Biochemist: The target is a TPM domain-containing protein from Sphingomonas, possibly just one domain of it: MPNARPAPAGYDFPALTGRVVDSANLLSVSERRRLSNQLVDAEKKSKHQFVVVTVKSLGGHVIADYGVNLGRTWGIGRKCFNDGVLLIVAPNERKVRIEVGTGLEKALRDEEAGAIIRDDILPRFKEGKFADGIFAGSEAIIREITE

The starting design is a 67-residue minibinder: DDEDDEDDEYLLALADALYDSVPEIRALFRKNGGKESNLSDEDKAELRRLAREAKRQGKLPAKTYPI

Here is the predicted structure of the unmutated complex.
């Protein structure tokens, strides 16, 4: 991506290989493809880039710090708009975050992001259904950013 | 135990989740390079105090939750 930059010192990020970066292997091959197609379609409709990323390790970083630096390193969102969103799942640290670019905050407010995690993602994650939670959360995010 | 929100581990997990909601918590994490492993015992105690106060004030997690 033309907005991508080297990671800051002390960070080890997965490569941005597509709209689904499933480093923690929470999704099957067919699930990765299906989700990727949904994220592509959502971007076409909304103009907002949405990437789902799962990681084996946050490297000791607070997930919010990890997310901000990941988004900047990958260059997520349109240049000058900062209007991208990441769904970040760290199953080993047992943490999940919706990282919202500043240009998208009015469309996906903190309260709404929190509700998506509480209502759509966590109930499924707590049952061990990571793929279900990722799909439910992603669909809810798409609805918020697409109107 | 149903109100054991003062447990040290619980309060640290709550502080992590309150990152977006409480500027003082965010600042303390950032002072330590954004790494939980860099937190001194004094910093952890302050994070627990801030999390307890924020919970008493009704502040909620926003964009980060423990699973």
């Amino acid at each position: 991506m033309p907005n991508a930059r080297p990671a800051p010192a002390g960070y080890d990020f997965p490569a941005l290989t597509g709209r689904v970066v499933d480093s923690a292997n929470l999704l099957s091959v067919s699930e990765r493809r299906r989700l990727s197609n949904q994220l592509v379609d959502a971007e076409k409709k909304s103009k907002h880039q949405f990437v789902v990323v799962t990681v084996k390790s946050l490297g000791g970083h607070v997930i919010a710090d990890y997310g901000v630096n990941l988004g900047r390193t990958w260059g997520i969102g349109r240049k000058c708009f900062n209007d991208g969103v990441l769904l970040i799942v760290a199953p080993n640290e047992r943490k999940v975050r919706i990282e919202v670019g500043t240009g998208l905050e009015k469309a996906l407010r903190d309260e709404e992001a929190g509700a998506i995690i509480r209502d759509d993602i966590l109930p499924r994650f707590k049952e061990g259904k990571f793929a279900d939670g990722i799909f439910a959360g992603s669909e809810a995010i798409i609805r918020e950013i697409t109107e | 135990d149903d109100e054991d929100d003062e447990d040290d581990e619980y309060l640290l997990a709550l502080a992590d989740a309150l990152y977006d909601s409480v500027p003082e918590i965010r600042a303390l994490f950032r002072k330590n390079g954004g790494k939980e492993s860099n937190l001194s015992d004094e910093d952890k105690a302050e994070l627990r105090r801030l999390a307890r106060e924020a919970k008493r004030q009704g502040k909620l997690p926003a964009k980060t939750y423990p699973i």

Where do they meet?

Structural biologist: All structures and outcomes here are computed predictions, not measurements. The binder's tail, residues 62 to 67, pairs with the target strand spanning Arg94 to Val100 and reaches a neighboring helix. Its first two helices and the following loop gather around target Val62, while its acidic side chains meet target Lys95 and Arg97. Each step starts from the parent sequence, the best design so far, and only improvements carry forward.

Biochemist: If F29E goes into the binder, is the complex more or less stable?

Structural biologist: Less stable, in the prediction. Glutamate in the second helix still touches target Val62, as phenylalanine does, but binder Lys35 loses its hydrogen bond to target Gly59. A carboxylate probably makes a poor cover for valine.

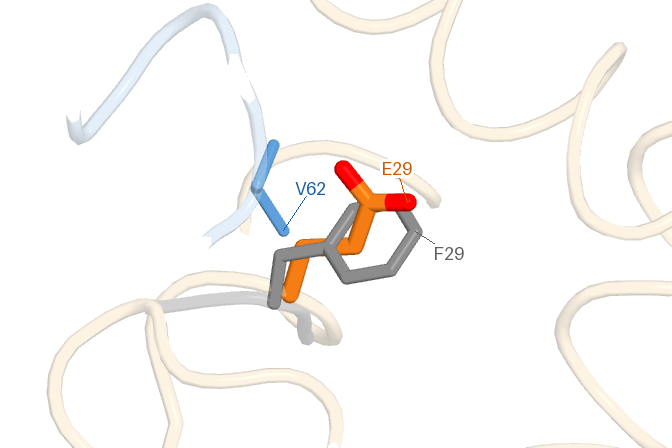
F29E beside target Val62, with the old side chain gray, the new one orange and target residues blue. Throughout, dashed lines are the polar contacts of just the one model drawn; some don't hold up in repeat predictions, and the text doesn't count them.

Biochemist: Is binding gained or reduced with Y65R?

Structural biologist: Neither; predicted binding is about unchanged. Arginine in the binder's strand trades tyrosine's hydrogen bond to target Arg118 for a close like charge. It keeps the backbone pairing with target Val96 and the packing against Ile117 and Leu122, which may be enough.

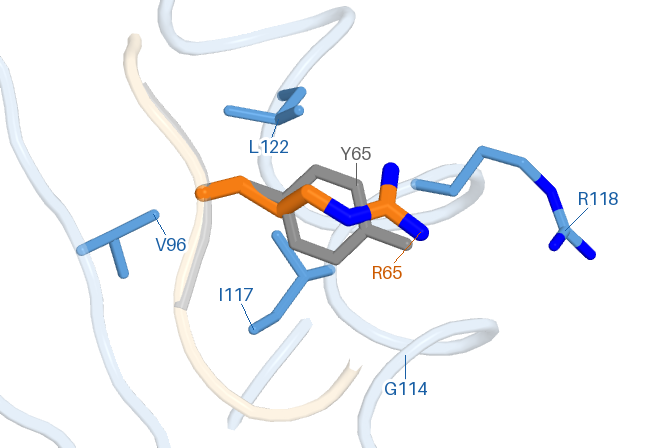
Y65R among target Val96, Gly114, Ile117, Arg118 and Leu122.

Biochemist: Should T64V be avoided?

Structural biologist: Yes, predicted binding drops sharply. Binder Thr64, in the strand, rests against target Ile63 and hydrogen-bonds to target Arg97. The variant can't be placed reliably, but valine is similar in size, which points to the missing hydroxyl.

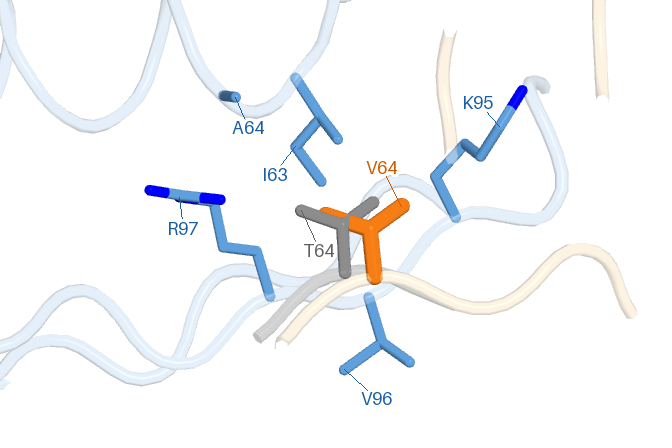
T64V near target Ile63 and Arg97.

Biochemist: Would F29R make the complex more or less stable?

Structural biologist: About equally stable, as modelled. Arginine keeps the contact with target Val62 and adds a hydrogen bond to target Gly60. Binder Tyr19 gains a bond to target Asp65, while binder Gly34 loses its bond to Val62, so the changes may cancel.

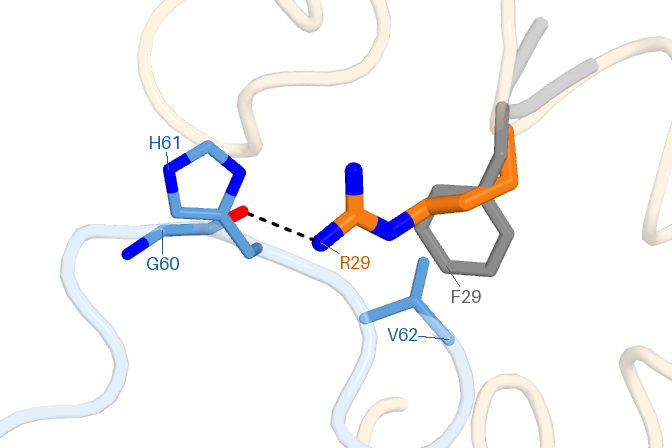
F29R near target Gly60, His61 and Val62, with the old binder laid onto the new pose.

Biochemist: Is binding gained or reduced with Y19K/F29I?

Structural biologist: Greatly reduced, by prediction. In the parent sequence, both helical aromatics cover target Val62, and Tyr19 also touches target Ala64. Losing that cover may be the trouble, but no dependable structure emerges, and neither replacement can be blamed alone.

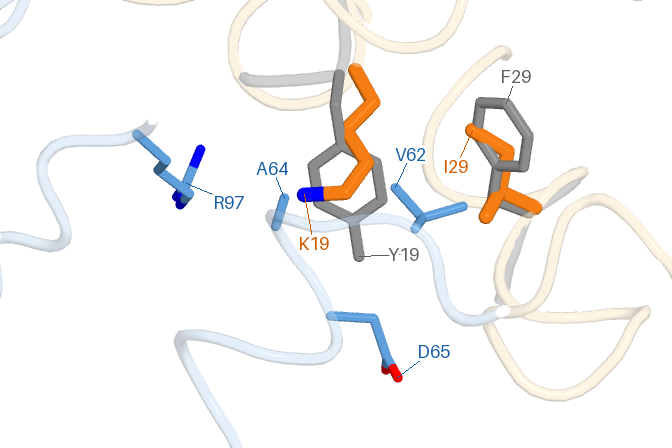
Y19K/F29I laid onto the earlier pose, near target Val62 and Ala64.

Biochemist: Should D16K be avoided?

Structural biologist: Yes, binding is expected to drop. This first-helix position still touches target Val62 but loses its salt bridge to target Lys95, which presumably prefers an acidic neighbor.

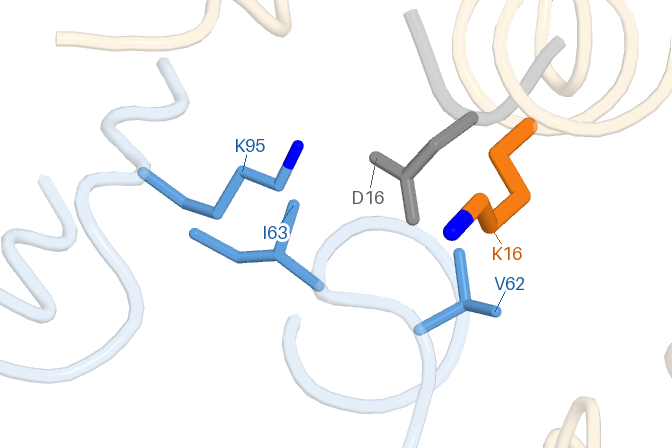
D16K beside target Val62, Ile63 and Lys95.

Biochemist: With K63E, is the complex more or less stable?

Structural biologist: Far less stable, as computed, with no trustworthy arrangement. Binder Lys63, just before the strand, forms a salt bridge with target Asp110 and leans on target Val100. Glutamate would likely set acid against acid.

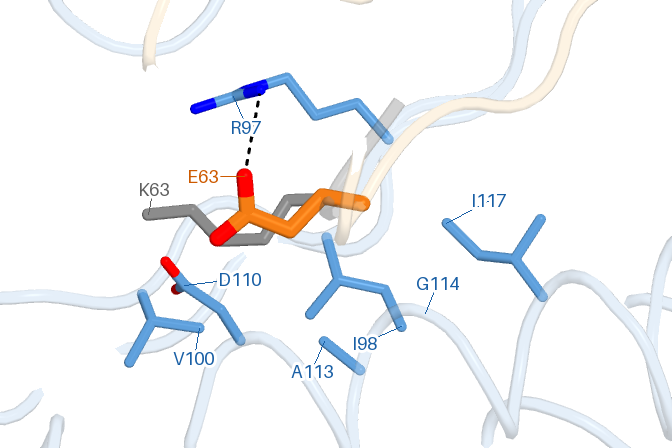
K63E near target Arg97, Val100 and Asp110.

Biochemist: Is binding gained or reduced with K63M?

Structural biologist: Reduced, in the prediction, and the binder's placement is uncertain. Methionine is long and flexible like lysine but can't form the salt bridge to target Asp110, suggesting that packing alone is insufficient.

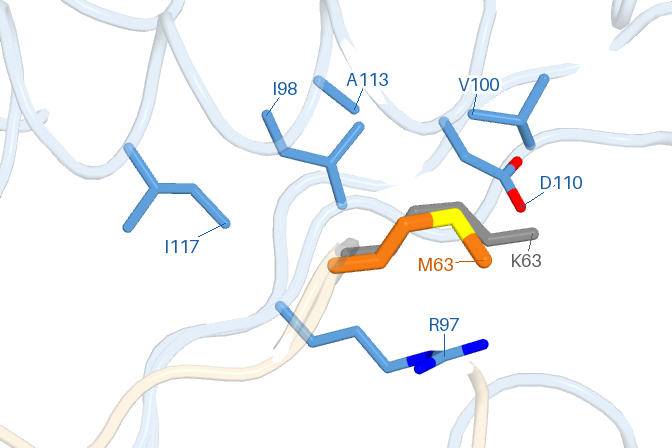
K63M near target Ile98, Val100 and Asp110.

Biochemist: Should D16E/P66R be avoided?

Structural biologist: No, it boosts predicted binding, and both replacements enter the parent sequence. The longer Glu16 keeps the salt bridge to target Lys95 and adds a hydrogen bond to the backbone of target Ile63. Strand position 66 only grazes target Arg94 and Leu122, before and after. The contacts change more at Glu16, but the credit can't be divided.

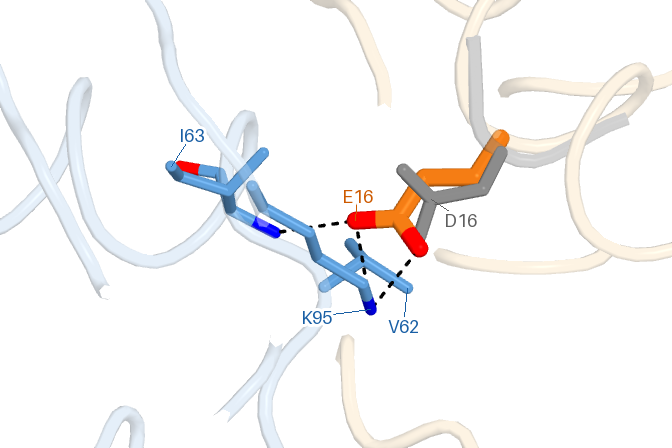
D16E beside target Val62, Ile63 and Lys95.

Biochemist: If K63Y goes in, is the complex more or less stable?

Structural biologist: Much less stable, by prediction. There is no reliable structure to inspect, but tyrosine removes the charge that pairs with target Asp110, and its ring may fit poorly.

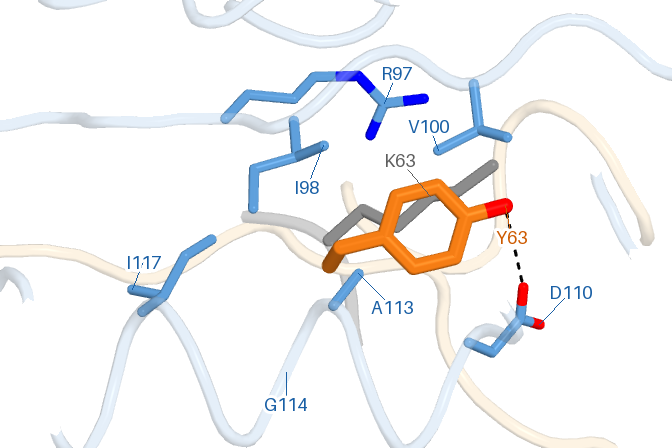
K63Y near target Arg97, Val100 and Asp110.

Biochemist: Is binding gained or reduced with D20E/I67V?

Structural biologist: Sharply reduced, as computed, with the new contacts unresolved. Binder Asp20, in the first helix, forms a salt bridge with target Arg97, and the terminal Ile67 nestles against target Arg94, Lys95, Leu122 and Phe125. Both replacements preserve the chemistry, so length may matter at either position or both.

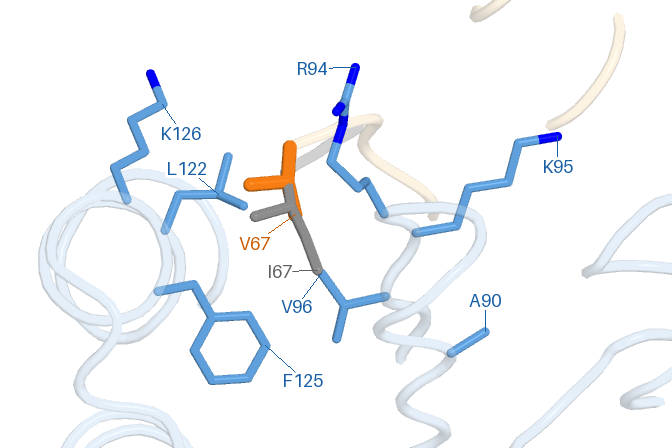
I67V near target Arg94, Lys95, Leu122 and Phe125.

Biochemist: Should Y65Q be avoided?

Structural biologist: No, predicted binding rises greatly, and Gln65 joins the parent sequence. It keeps the contacts with target Val96, Ile117 and Leu122, gives up Arg118, and hydrogen-bonds to the backbone of target Gly114, which binder Ala62 stops doing. The slim amide seems to suit this helix, though that exchange hardly explains so large a gain.

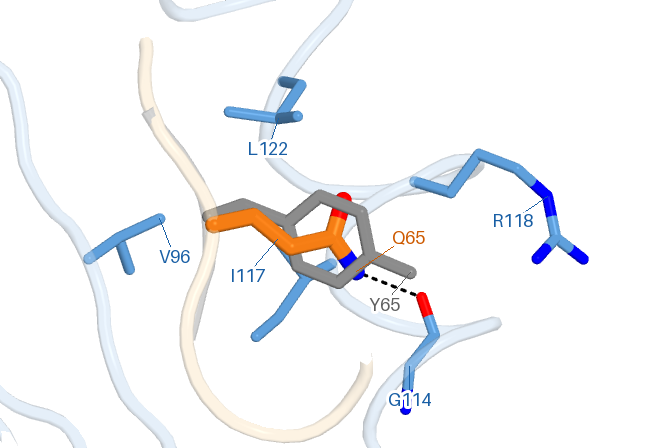
Y65Q among target Val96, Gly114, Ile117, Arg118 and Leu122.

Biochemist: Would G34N leave the complex more or less stable?

Structural biologist: More stable, as modelled, so Asn34 carries forward. This loop position keeps its backbone bond to target Val62, and the new side chain touches and hydrogen-bonds to target Asp65. Binder Lys35 also bonds to target Gly59 again. The amide probably helps anchor the loop.

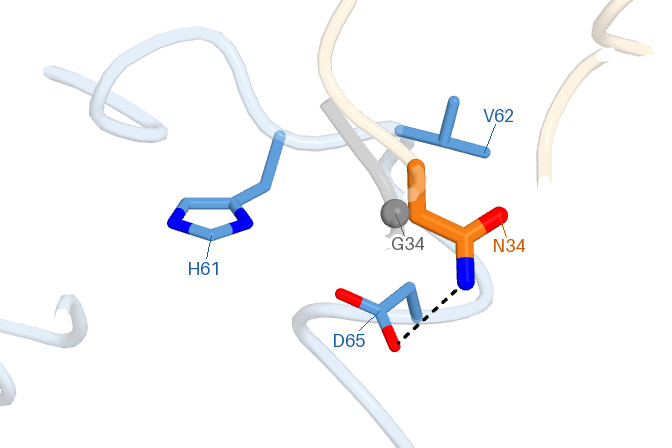
G34N beside target His61, Val62 and Asp65.

Biochemist: Is binding gained or reduced with D20Y/K35L?

Structural biologist: Heavily reduced, in the prediction, with no convincing placement. Tyrosine can't reproduce Asp20's salt bridge to target Arg97. In the loop, Lys35 lies along target Gly60 and His61 and bonds to Gly59 through an amine that leucine lacks. Either loss could be responsible.

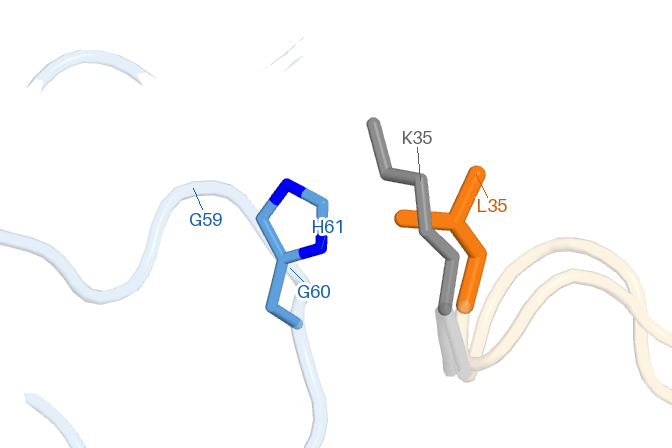
K35L beside target Gly59, Gly60 and His61.

Biochemist: Should E36R/K63S be avoided?

Structural biologist: Yes, computed binding falls steeply. Both loop positions keep their backbone bonds, but salt bridges vanish: binder Glu36 to target Lys95, and binder Lys63 to target Asp110. Hydrogen bonds from Arg36 to target His61 and from Ser63 to Asp110 apparently don't compensate. Each replacement's share is unknown.

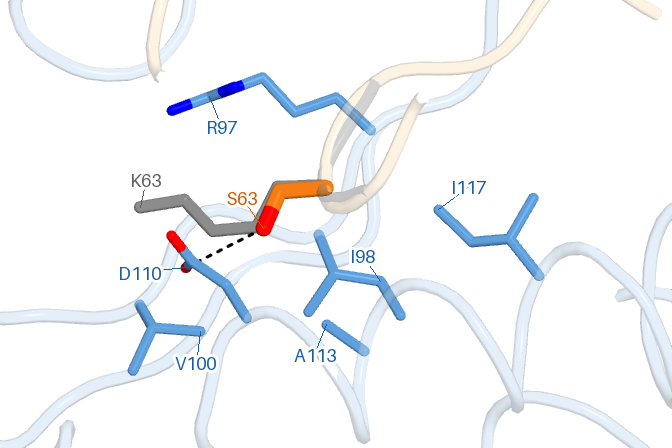
K63S near target Arg97, Ile98 and Asp110.

Biochemist: With K35E/I67K, is the complex more or less stable?

Structural biologist: Far less stable, by prediction, and its geometry is unsettled. Glutamate can't donate Lys35's hydrogen bond to target Gly59, and Lys67 would bring charge toward the target's nonpolar Leu122 and Phe125. Either or both may hurt.

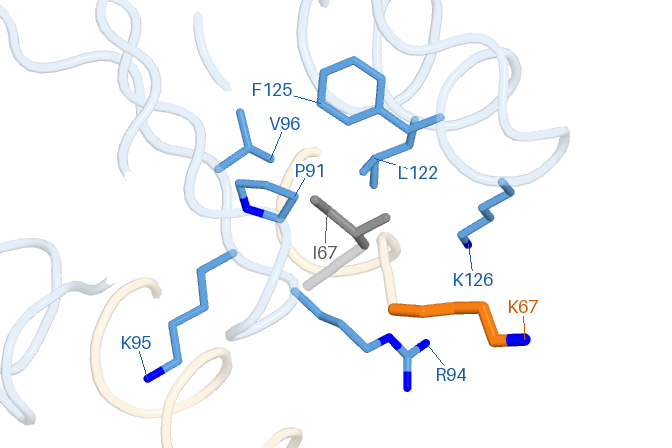
I67K laid onto the earlier pose, near target Arg94, Leu122 and Phe125.

Biochemist: Is binding gained or reduced with E16R?

Structural biologist: Greatly reduced, as computed. Binder Glu16 engages target Lys95 and the backbone of Ile63, whereas arginine's contacts can't be established. As with D16K, a positive charge beside Lys95 is the likely problem.

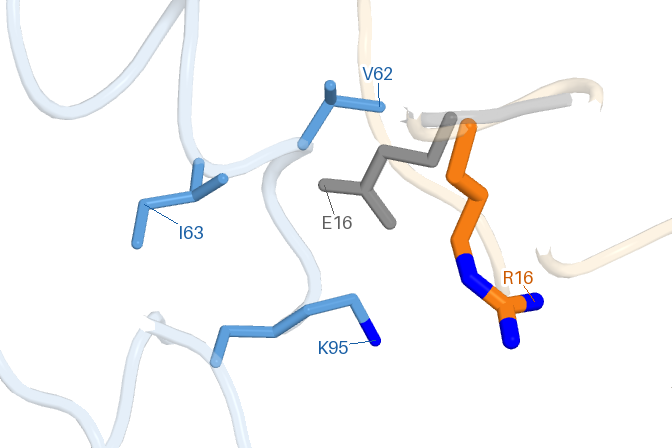
E16R beside target Val62, Ile63 and Lys95.

Biochemist: Should E36P be avoided?

Structural biologist: Not necessarily; it's predicted to be neutral, so Glu36 stays. Proline gives up the backbone bond to target Gly60 and the salt bridge to target Lys95, and binder Lys35 loses its bond to target Gly59. New packing, of proline against target Val62 and binder Ile67 against target Val96, may offset this.

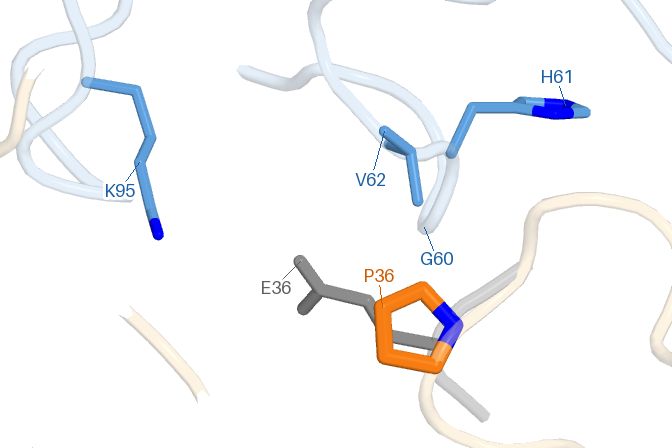
E36P near target Gly60, Val62 and Lys95.

Biochemist: If N34Q/Q65V goes in, is the complex more or less stable?

Structural biologist: Much less stable, as modelled. Backbone bonds and packing persist at both positions, but the side-chain hydrogen bonds to target Asp65 and Gly114 disappear. Gln34 may be too long, and Val65 has no polar group, though their effects can't be separated.

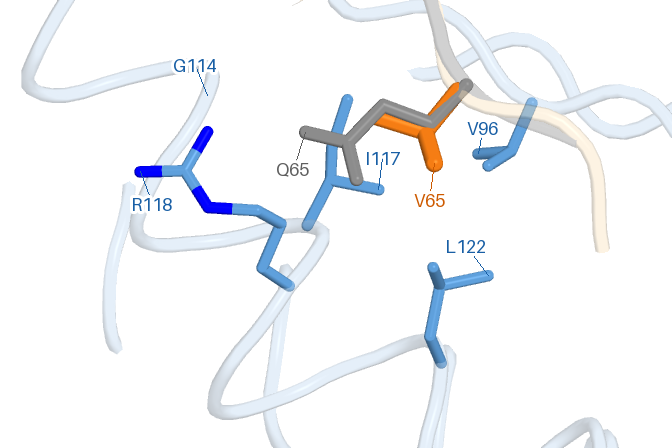
Q65V among target Val96, Gly114, Ile117 and Leu122.

Biochemist: Which design comes out best overall?

Structural biologist: The one carrying D16E/G34N/Y65Q/P66R: DDEDDEDDEYLLALAEALYDSVPEIRALFRKNGNKESNLSDEDKAELRRLAREAKRQGKLPAKTQRI

It is predicted to bind far better than the start, with a confidently modelled interface.

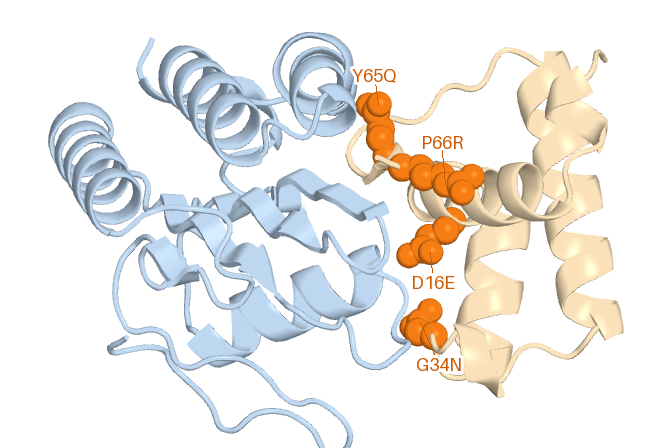
The final complex, with the target pale blue, the binder pale orange and side chains that differ from the start as orange spheres.

Biochemist: So what does this target want from a binder?

Structural biologist: The predictions favor a tail paired with the target's strand, carrying Lys63 for target Asp110, Thr64 for target Arg97, and Gln65 for the backbone of target Gly114. Elsewhere they favor an acid at binder position 16, facing target Lys95, and Asn34, reaching target Asp65.

Binder Tyr19 against target Val62, Asp20 against target Arg97, Lys35 against target Gly59 and Ile67 against target Phe125 look worth keeping, though that evidence comes only from paired replacements. The binder has some latitude at position 29, which accepts phenylalanine or arginine, and at 36, which accepts glutamate or proline. The predictions argue against a positive charge at 16, glutamate at 29, losing the hydroxyl at 64, and giving up the lysine at 63.